# A nanobody against a LuxR-type helix-turn-helix protein

The surface this nanobody covers is mostly helical, with a short loop at one edge, and mixes leucines with polar and charged side chains. It belongs to an HTH LuxR-type domain-containing protein from Brevundimonas. Nothing here is measured: structures and binding effects alike are computational predictions.

Target sequence: MRQTPPFPLPARALTHRQRQCLTLAAEGLTSARIGTALGLSPRTVDEHLADACNLLGVRTRIQAVARLTAALSDSPTPVSTPP

Starting nanobody: QVQLVESGGGLVQAGDSLRLSCAASGRTSSLQTVAWFRQAPGKEREFVAAILLDLDITYYADSVRGRFTISKDNAKNTVNLRMNSLKSEDTAIYYCAAATVFRVRLLEREGFYSYWGQGTQVTVSS

The two are predicted to dock like this:
């Protein structure tokens, strides 16, 4: 009996700020650069990312990014044309 | 499959404000990133501002930060550029551009954007 939770998790489980922070973290920005982009302190960014981790059931922001990225990679078409 | 049309350009005096609009039509639901670029006479086209449509994350070139505001208007399906405290060096043709993906490190690169408008002239006299 292998019943896994549905994945990807619904994006609306995260707040708007949590989605902003996580999306920028997935792009490789540090908390300082995320804060500059959003008008937030690095501490506030870290709090949003920690809350996002809790909602996604993971312990690290890298794991949270992986959850977000896996949802996007559910595309049925492989990348066949370079830019 | 996506068409972009800029409007709102014109001749204004230094210190004035102006609002540009970019109207998108066609299969616009695939768009994730919209940007403004500008090209002054004799210069290379340069990045002005960008917005990630889903999350309203905005980016600005240093030369316009604090004076220009990019925003979206969901009711009108437009992306707007409000330009305050205009200077003569803001004189340029302003172009709207759009992409179907978001990549923060590519926002300032022309080649990132697949769809382009024809441009609208902004002239700032002293």
């Amino acid at each position: 009996m292998r019943q896994t939770p549905p994945f990807p998790l619904p994006a609306r489980a995260l707040t708007h700020r949590q989605r902003q922070c996580l999306t920028l973290a997935a792009e490789g920005l540090t908390s300082a650069r995320i804060g500059t982009a959003l008008g937030l302190s690095p501490r506030t960014v870290d709090e949003h990312l920690a809350d996002a981790c809790n909602l996604l059931g993971v312990r690290t922001r890298i794991q949270a990014v992986a959850r977000l990225t896996a949802a996007l990679s559910d595309s049925p078409t492989p990348v066949s044309t370079p830019p | 499959q996506v068409q972009l049309v800029e409007s709102g350009g014109g001749l204004v005096q230094a210190g004035d404000s102006l609002r540009l609009s970019c109207a998108a039509s066609g299969r616009t639901s695939s768009l994730q990133t919209v940007a403004w670029f500008r090209q002054a006479p004799g210069k290379e086209r340069e990045f002005v501002a960008a917005i990630l449509l889903d999350l309203d994350i905005t980016y600005y070139a240093d030369s316009v930060r604090g004076r220009f505001t990019i925003s979206k208007d969901n009711a009108k399906n437009t992306v707007n550029l409000r330009m305050n405290s205009l200077k003569s060096e803001d004189t340029a043709i302003y172009y709207c551009a759009a992409a179907t993906v978001f990549r923060v490190r590519l926002l300032e690169r022309e080649g990132f954007y697949s769809y382009w408008g024809q441009g609208t002239q902004v002239t700032v006299s002293s």

Numbering is sequential along each chain, with no antibody scheme. Every mutation is in the nanobody, and each round builds on the running best, initially the starting design.

## Round 1: R105→P

In CDR3, R105 hydrogen-bonds to the backbone of target E27. Is R105→P positive, negative or null for predicted affinity?

Strongly negative, most likely. The variant has no reliable pose. Proline cannot donate a hydrogen bond and restricts the loop, either of which could explain the loss.

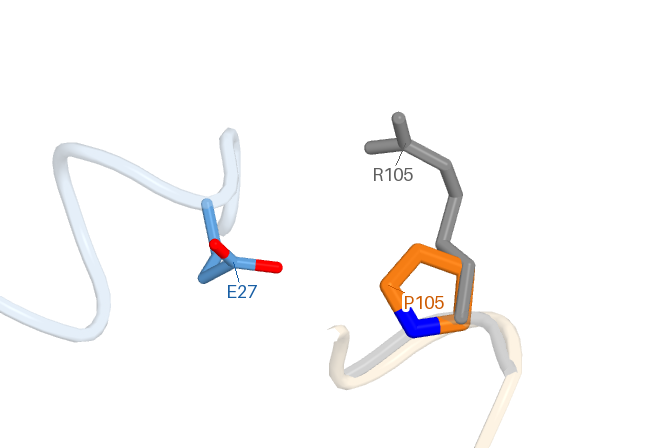
R105→P overlaid on the earlier pose near target E27, with the old side chain gray, the new one orange and target residues blue. These views use one predicted model apiece and draw its polar contacts as dashes; only those that persist from model to model count as bonds in the text.

## Round 2: F102→Y

CDR3's F102 rests against target T23, L24 and E27. What happens to binding with F102→Y?

It is predicted to get much weaker. No dependable placement emerges. Tyrosine adds only a hydroxyl, so the site may lack room or a partner for it.

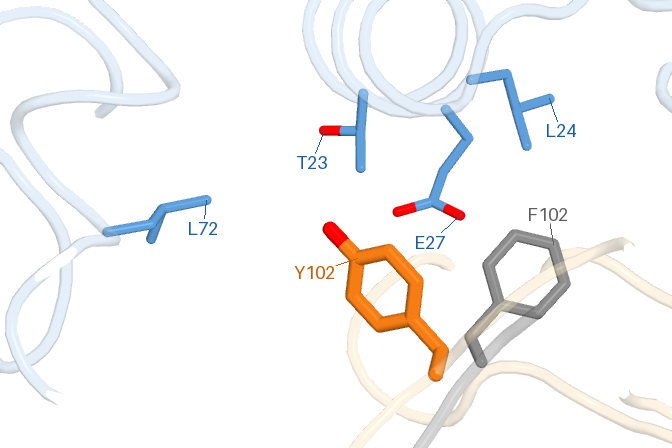
F102→Y with target T23, L24, E27 and L72.

## Round 3: Y59→F

Y59, in CDR2, lies against target A37. Does Y59→F retain, exceed or fall short of the running best's binding?

It exceeds it in the prediction and becomes the running best. F59 contacts target L24 instead. Without its hydroxyl, the ring probably suits this nonpolar neighborhood better.

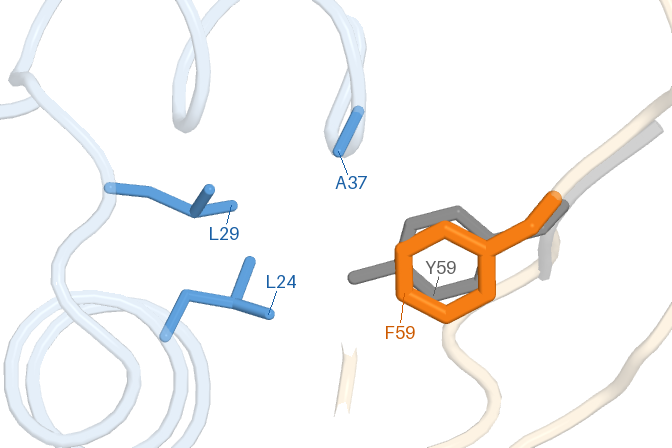
Y59→F with target L24, L29 and A37.

## Round 4: F102→I

Isoleucine replaces the ring that spans target T23, L24 and E27. How does F102→I rate for predicted affinity?

Negative, most likely. The nanobody shifts, and I102 reaches only E27. Being hydrophobic seems insufficient: a shorter, branched side chain covers less of the helix than a flat ring.

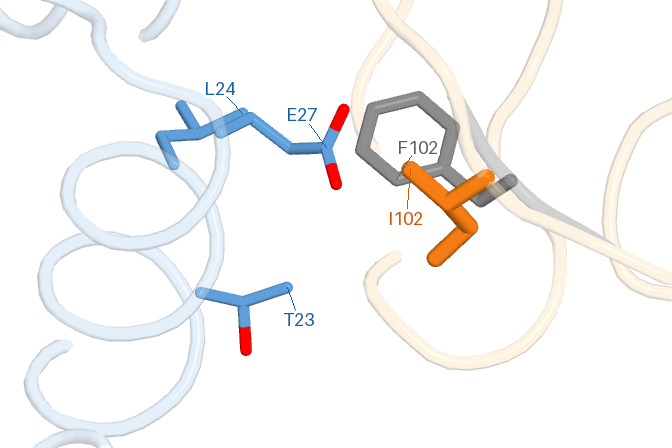
F102→I with target T23, L24 and E27.

## Round 5: V104→A

CDR3's V104 touches target E27 and L29, and its backbone hydrogen-bonds to E27. What does V104→A do to binding?

Nothing really; predicted binding is roughly unchanged, and the running best keeps valine. A104 preserves those contacts, while nanobody R105 gains a hydrogen bond to the backbone of target G28. One methyl group apparently provides enough packing.

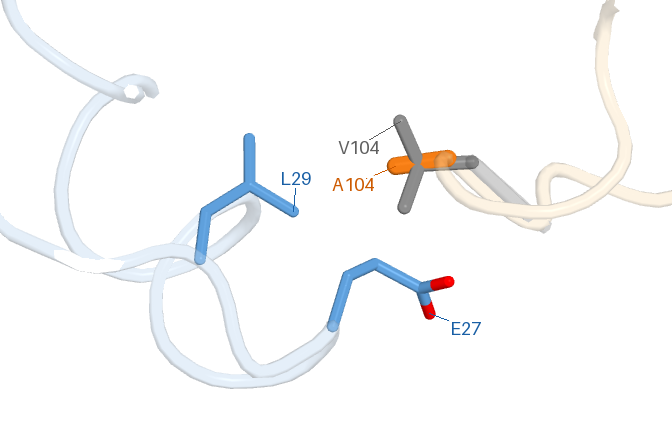
V104→A with target E27 and L29.

## Round 6: L55→P and D56→E

In CDR2, L55 sits against target R19, Q20 and T23, with a backbone hydrogen bond to Q20, while D56 only grazes Q20. Does the double mutant match, beat or trail the running best?

It beats it in predicted binding, and both mutations are carried forward. In a shifted pose, P55 covers the same three residues, and the backbone bond to Q20 now comes from E56. Proline may hold the loop in a shape suited to that bond, though this round cannot separate the two mutations.

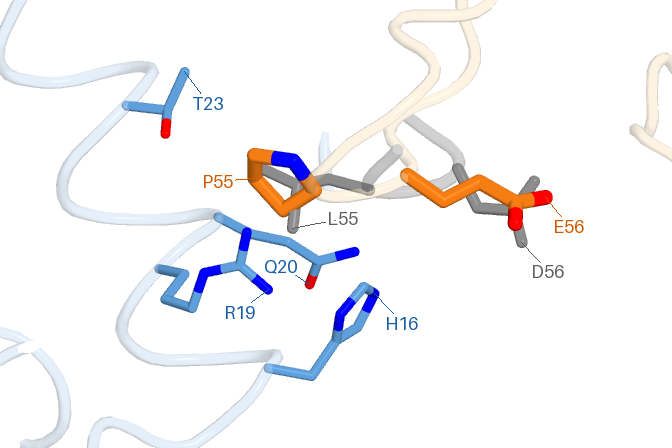
L55→P and D56→E with target H16, R19, Q20 and T23.

## Round 7: P55→Q and R105→N

P55 covers target R19, Q20 and T23, and R105 bonds to the backbone of target E27. Are P55→Q and R105→N together positive, negative or null for predicted affinity?

Strongly negative, most likely. The nanobody moves: Q55 touches R19 and makes a backbone bond to Q20, while N105 merely brushes target R33. Nanobody D54 loses its salt bridge to R19, and E56 its bond to Q20. Both loops are disturbed, and either mutation could be responsible.

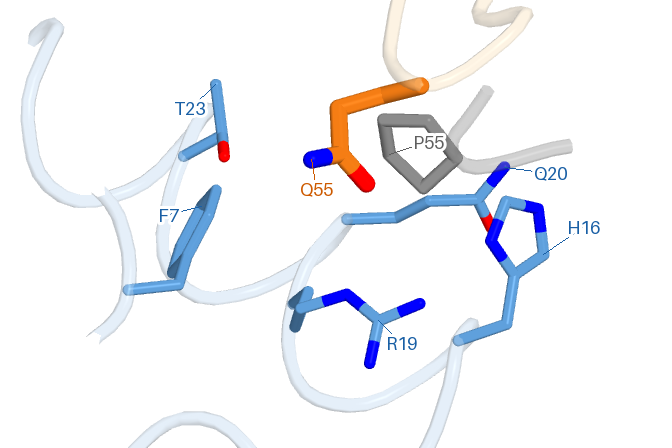
P55→Q with target F7, H16, R19, Q20 and T23.

## Round 8: F102→E

Glutamate replaces the ring lying on target T23, L24 and E27. What happens to binding with F102→E?

It is expected to weaken sharply. E102 sits near the likewise negative E27. In the altered pose, nanobody I57 gains contact with T23, but R105 loses its bond to E27 and approaches another positive residue, target R33. Repulsion probably compounds the lost packing.

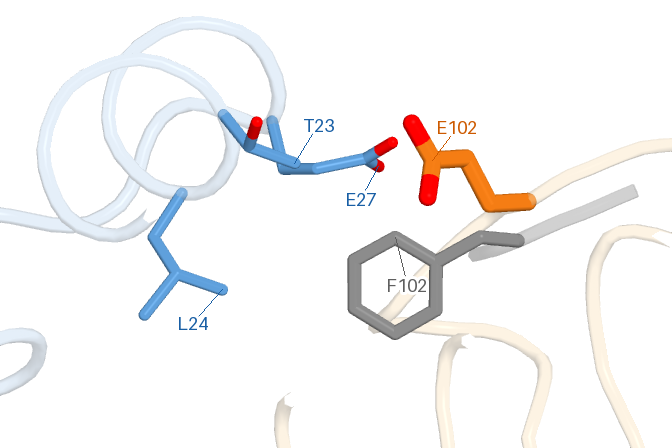
F102→E with target T23, L24 and E27.

## Round 9: P55→R and I57→H

P55 meets target R19, Q20 and T23, while CDR2's I57 nestles against Q20, L24 and L38. Does a variant with P55→R and I57→H retain, exceed or fall short of the running best's binding?

It falls far short in the prediction, with no trustworthy pose. Arginine could repel target R19, and histidine may be too polar beside the leucines, but neither effect is isolated.

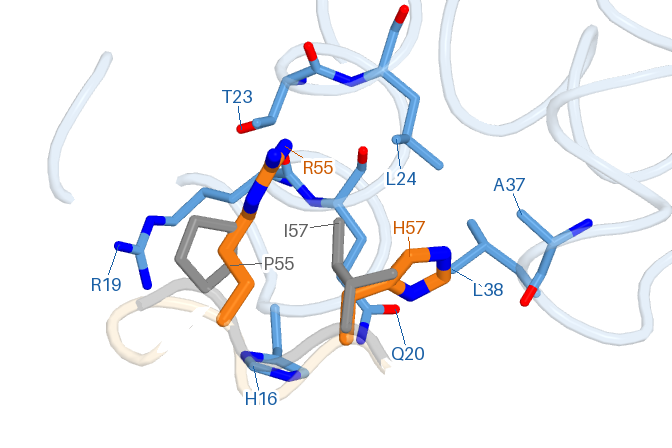
P55→R and I57→H overlaid on the earlier pose, with target H16, R19, Q20, T23, L24, A37 and L38.

## Round 10: P55→G

Glycine replaces the proline resting on target R19, Q20 and T23. How would you rate P55→G for predicted affinity?

Strongly negative, most likely. The nanobody's position becomes uncertain. Glycine offers no side chain and frees the backbone, so it plausibly sacrifices both packing and loop shape.

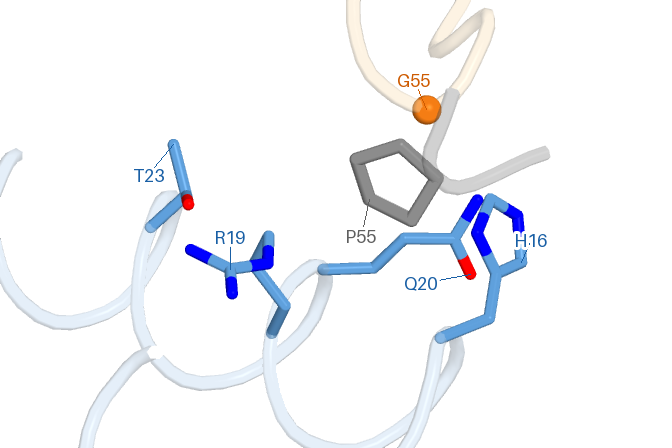
P55→G with target H16, R19, Q20 and T23.

## Round 11: I57→V and F102→P

I57 contacts target Q20, L24 and L38, and F102 contacts T23, L24 and E27. What becomes of binding with I57→V and F102→P?

It gets much weaker in the prediction, and no convincing pose remains. Both side chains that meet L24 shrink, and proline may also bend CDR3. The cost of valine alone is unknown.

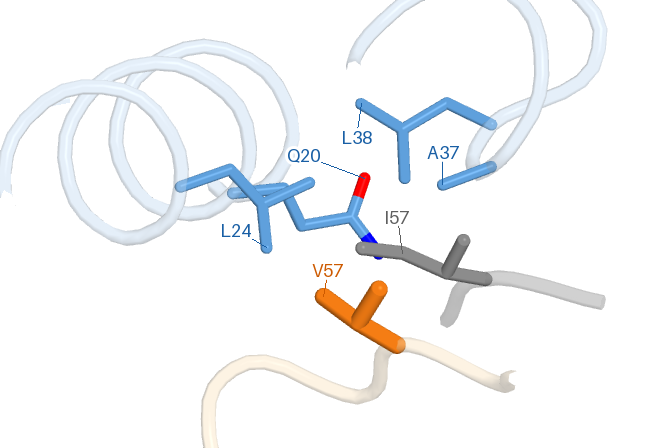
I57→V with target Q20, L24, A37 and L38.

## Round 12: V104→G

V104 supplies a backbone bond to target E27 and packing against E27 and L29. Does V104→G bind as well as the running best, better or worse?

Far worse, as modelled. The pose changes, and G104 keeps the bond but loses the packing. Since alanine is tolerated in round 5, at least one methyl seems necessary, to touch the target or restrain the loop.

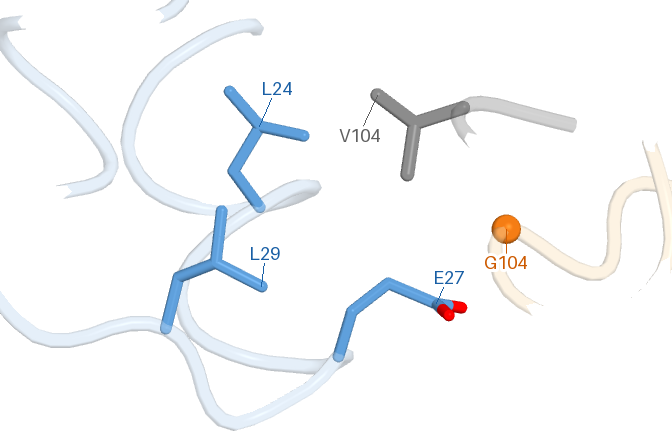
V104→G with target L24, E27 and L29.

## Round 13: I57→G and R105→Q

I57 lies against target Q20, L24 and L38, and R105 reaches the backbone of target E27. Is the pair I57→G and R105→Q positive, negative or null for predicted affinity?

Strongly negative, most likely. The complex has no well-defined arrangement. Glycine removes a hydrophobic side chain, and glutamine lacks arginine's reach and charge; either could account for the loss.

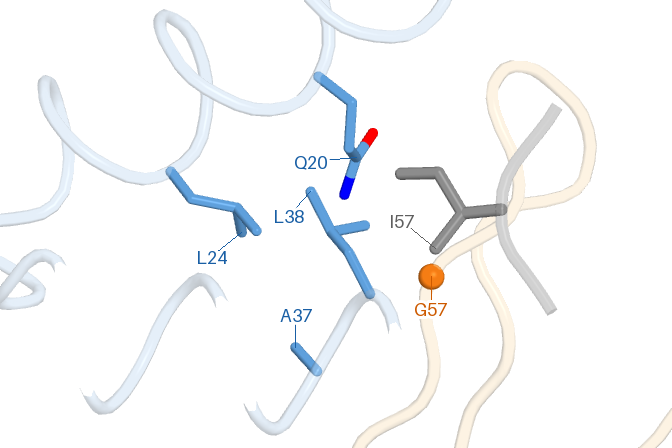
I57→G with target Q20, L24, A37 and L38.

## Round 14: V104→N

Asparagine replaces the valine that touches target E27 and L29 and bonds to E27 through its backbone. What happens to binding with V104→N?

Predicted binding gets weaker. N104 keeps those contacts, but the nanobody shifts. Its F59 regains a contact with target L24 that has lapsed in the running best, while R105 loses its bond to E27. A polar amide may sit less comfortably beside L29 than valine or alanine.

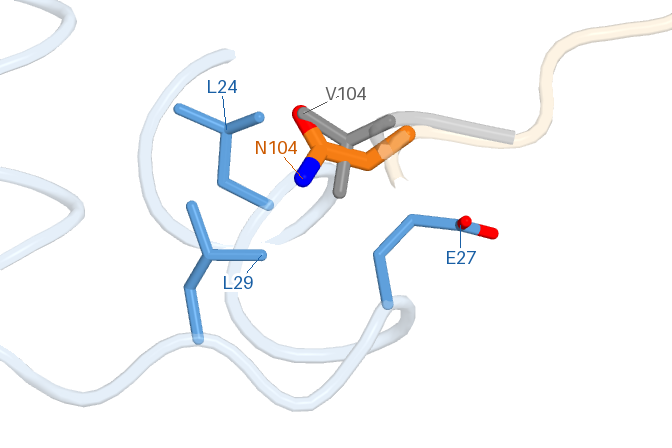
V104→N with target L24, E27 and L29.

## Round 15: P55→S

Serine takes the place of the proline against target R19, Q20 and T23. Does P55→S retain, exceed or fall short of the running best's binding?

It is predicted to fall far short. In a displaced pose, S55 makes backbone bonds to target H16 and Q20, and nanobody I57 touches T23. However, proline's packing and the bond from nanobody E56 to Q20 are gone, and the new contacts apparently cannot compensate.

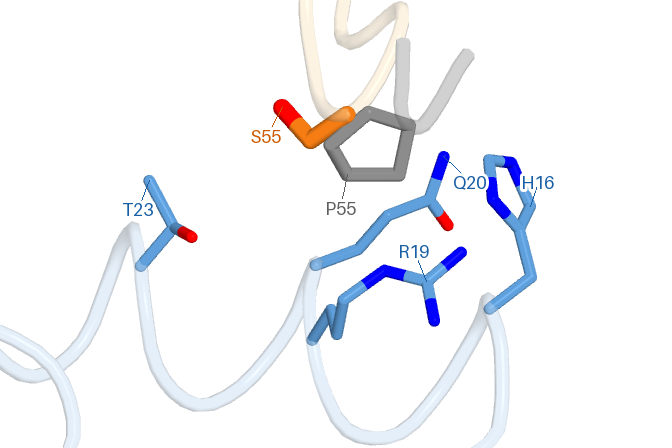
P55→S with target H16, R19, Q20 and T23.

## Round 16: P55→L

The starting leucine returns, now beside E56, replacing the proline on target R19, Q20 and T23. How does P55→L rate for predicted affinity?

Negative, most likely. The pose moves, and L55 covers the same three residues, taking over the backbone bond to Q20 from E56. This comparison isolates a benefit from proline, probably its backbone shape. Leucine's packing may explain why it costs less than serine or glycine.

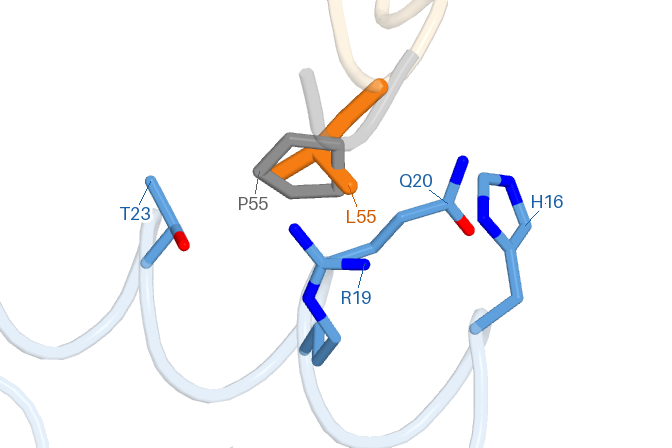
P55→L with target H16, R19, Q20 and T23.

## Round 17: P55→V and V104→L

P55 contacts target R19, Q20 and T23, while V104 bonds to E27 and touches E27 and L29. What do P55→V and V104→L do to binding?

It is computed to get much weaker. V55 touches R19 and Q20 and makes backbone bonds to target H16 and Q20, while L104 keeps valine's contacts. The nanobody shifts, however, and E56 and R105 lose their hydrogen bonds. Losing proline may contribute, but leucine's share is unresolved.

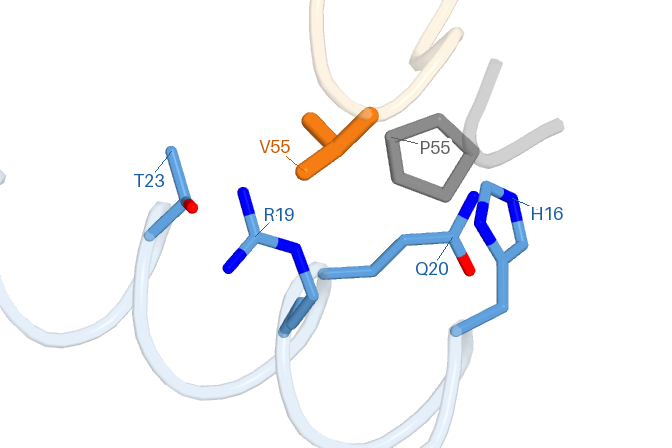
P55→V with target H16, R19, Q20 and T23.

## Round 18: L52→S

CDR2's L52 makes only glancing contact with target T23. Does L52→S match, beat or trail the running best?

It trails in predicted binding. S52 has no lasting target contact, and nanobody I57 now touches T23. These contacts hardly explain the loss; leucine may help support the loop.

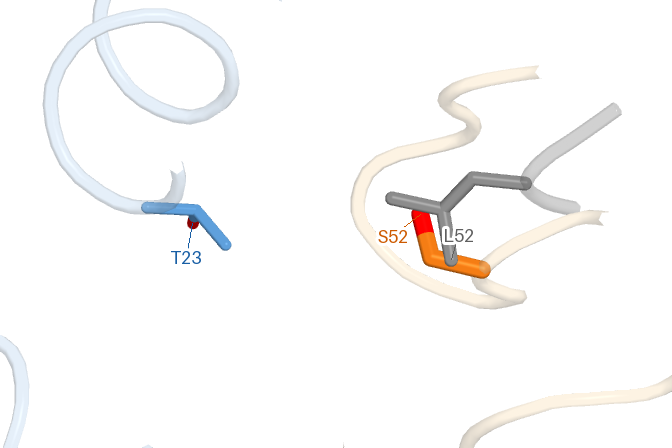
L52→S with target T23.

## The final design

The best design overall comes from round 6 and carries L55→P, D56→E and Y59→F. Its interface is confidently modelled, and its predicted binding is far better than the starting nanobody's.

Final nanobody: QVQLVESGGGLVQAGDSLRLSCAASGRTSSLQTVAWFRQAPGKEREFVAAILLDPEITFYADSVRGRFTISKDNAKNTVNLRMNSLKSEDTAIYYCAAATVFRVRLLEREGFYSYWGQGTQVTVSS

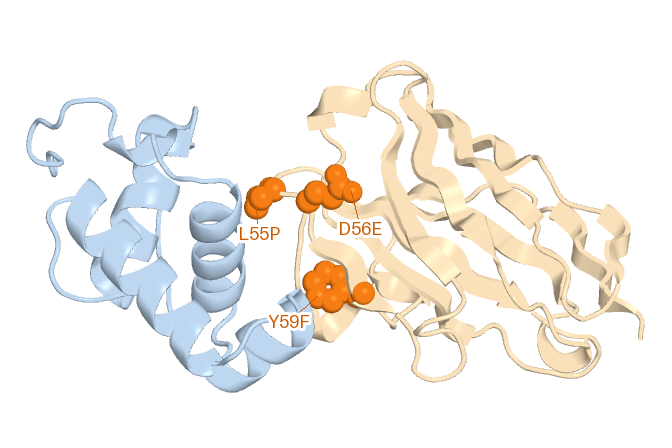
The whole final complex, with the target pale blue, the nanobody pale orange and side chains that differ from the start as orange spheres.

## What this target wants

The predictions favor two loops gripping the helix that runs from target H16 to E27. In CDR2, they favor proline at 55 against target R19, Q20 and T23, with the backbone of nanobody residue 56 bonding to Q20. Whether 56 must be glutamate is untested. Nanobody I57 supplies hydrophobic contact with target L24 and L38, though it is never mutated alone. Phenylalanine is preferred to tyrosine at 59, even without a steady final contact, and leucine to serine at 52.

In CDR3, they favor phenylalanine at 102 across target T23, L24 and E27, and a small nonpolar side chain, valine or alanine, at 104 beside L29. Nanobody R105 bonds to the backbone of E27, and every variant replacing it fares far worse, although only proline is tried alone. Salt bridges flank the site, from nanobody D54 to target R19 and nanobody R103 to target E27; neither position is varied.

The predictions argue against a hydroxyl, a negative charge or a smaller side chain at 102, glycine or asparagine at 104, and giving up proline at 55. They favor keeping the nonpolar packing and loop shapes over trading them for additional hydrogen bonds.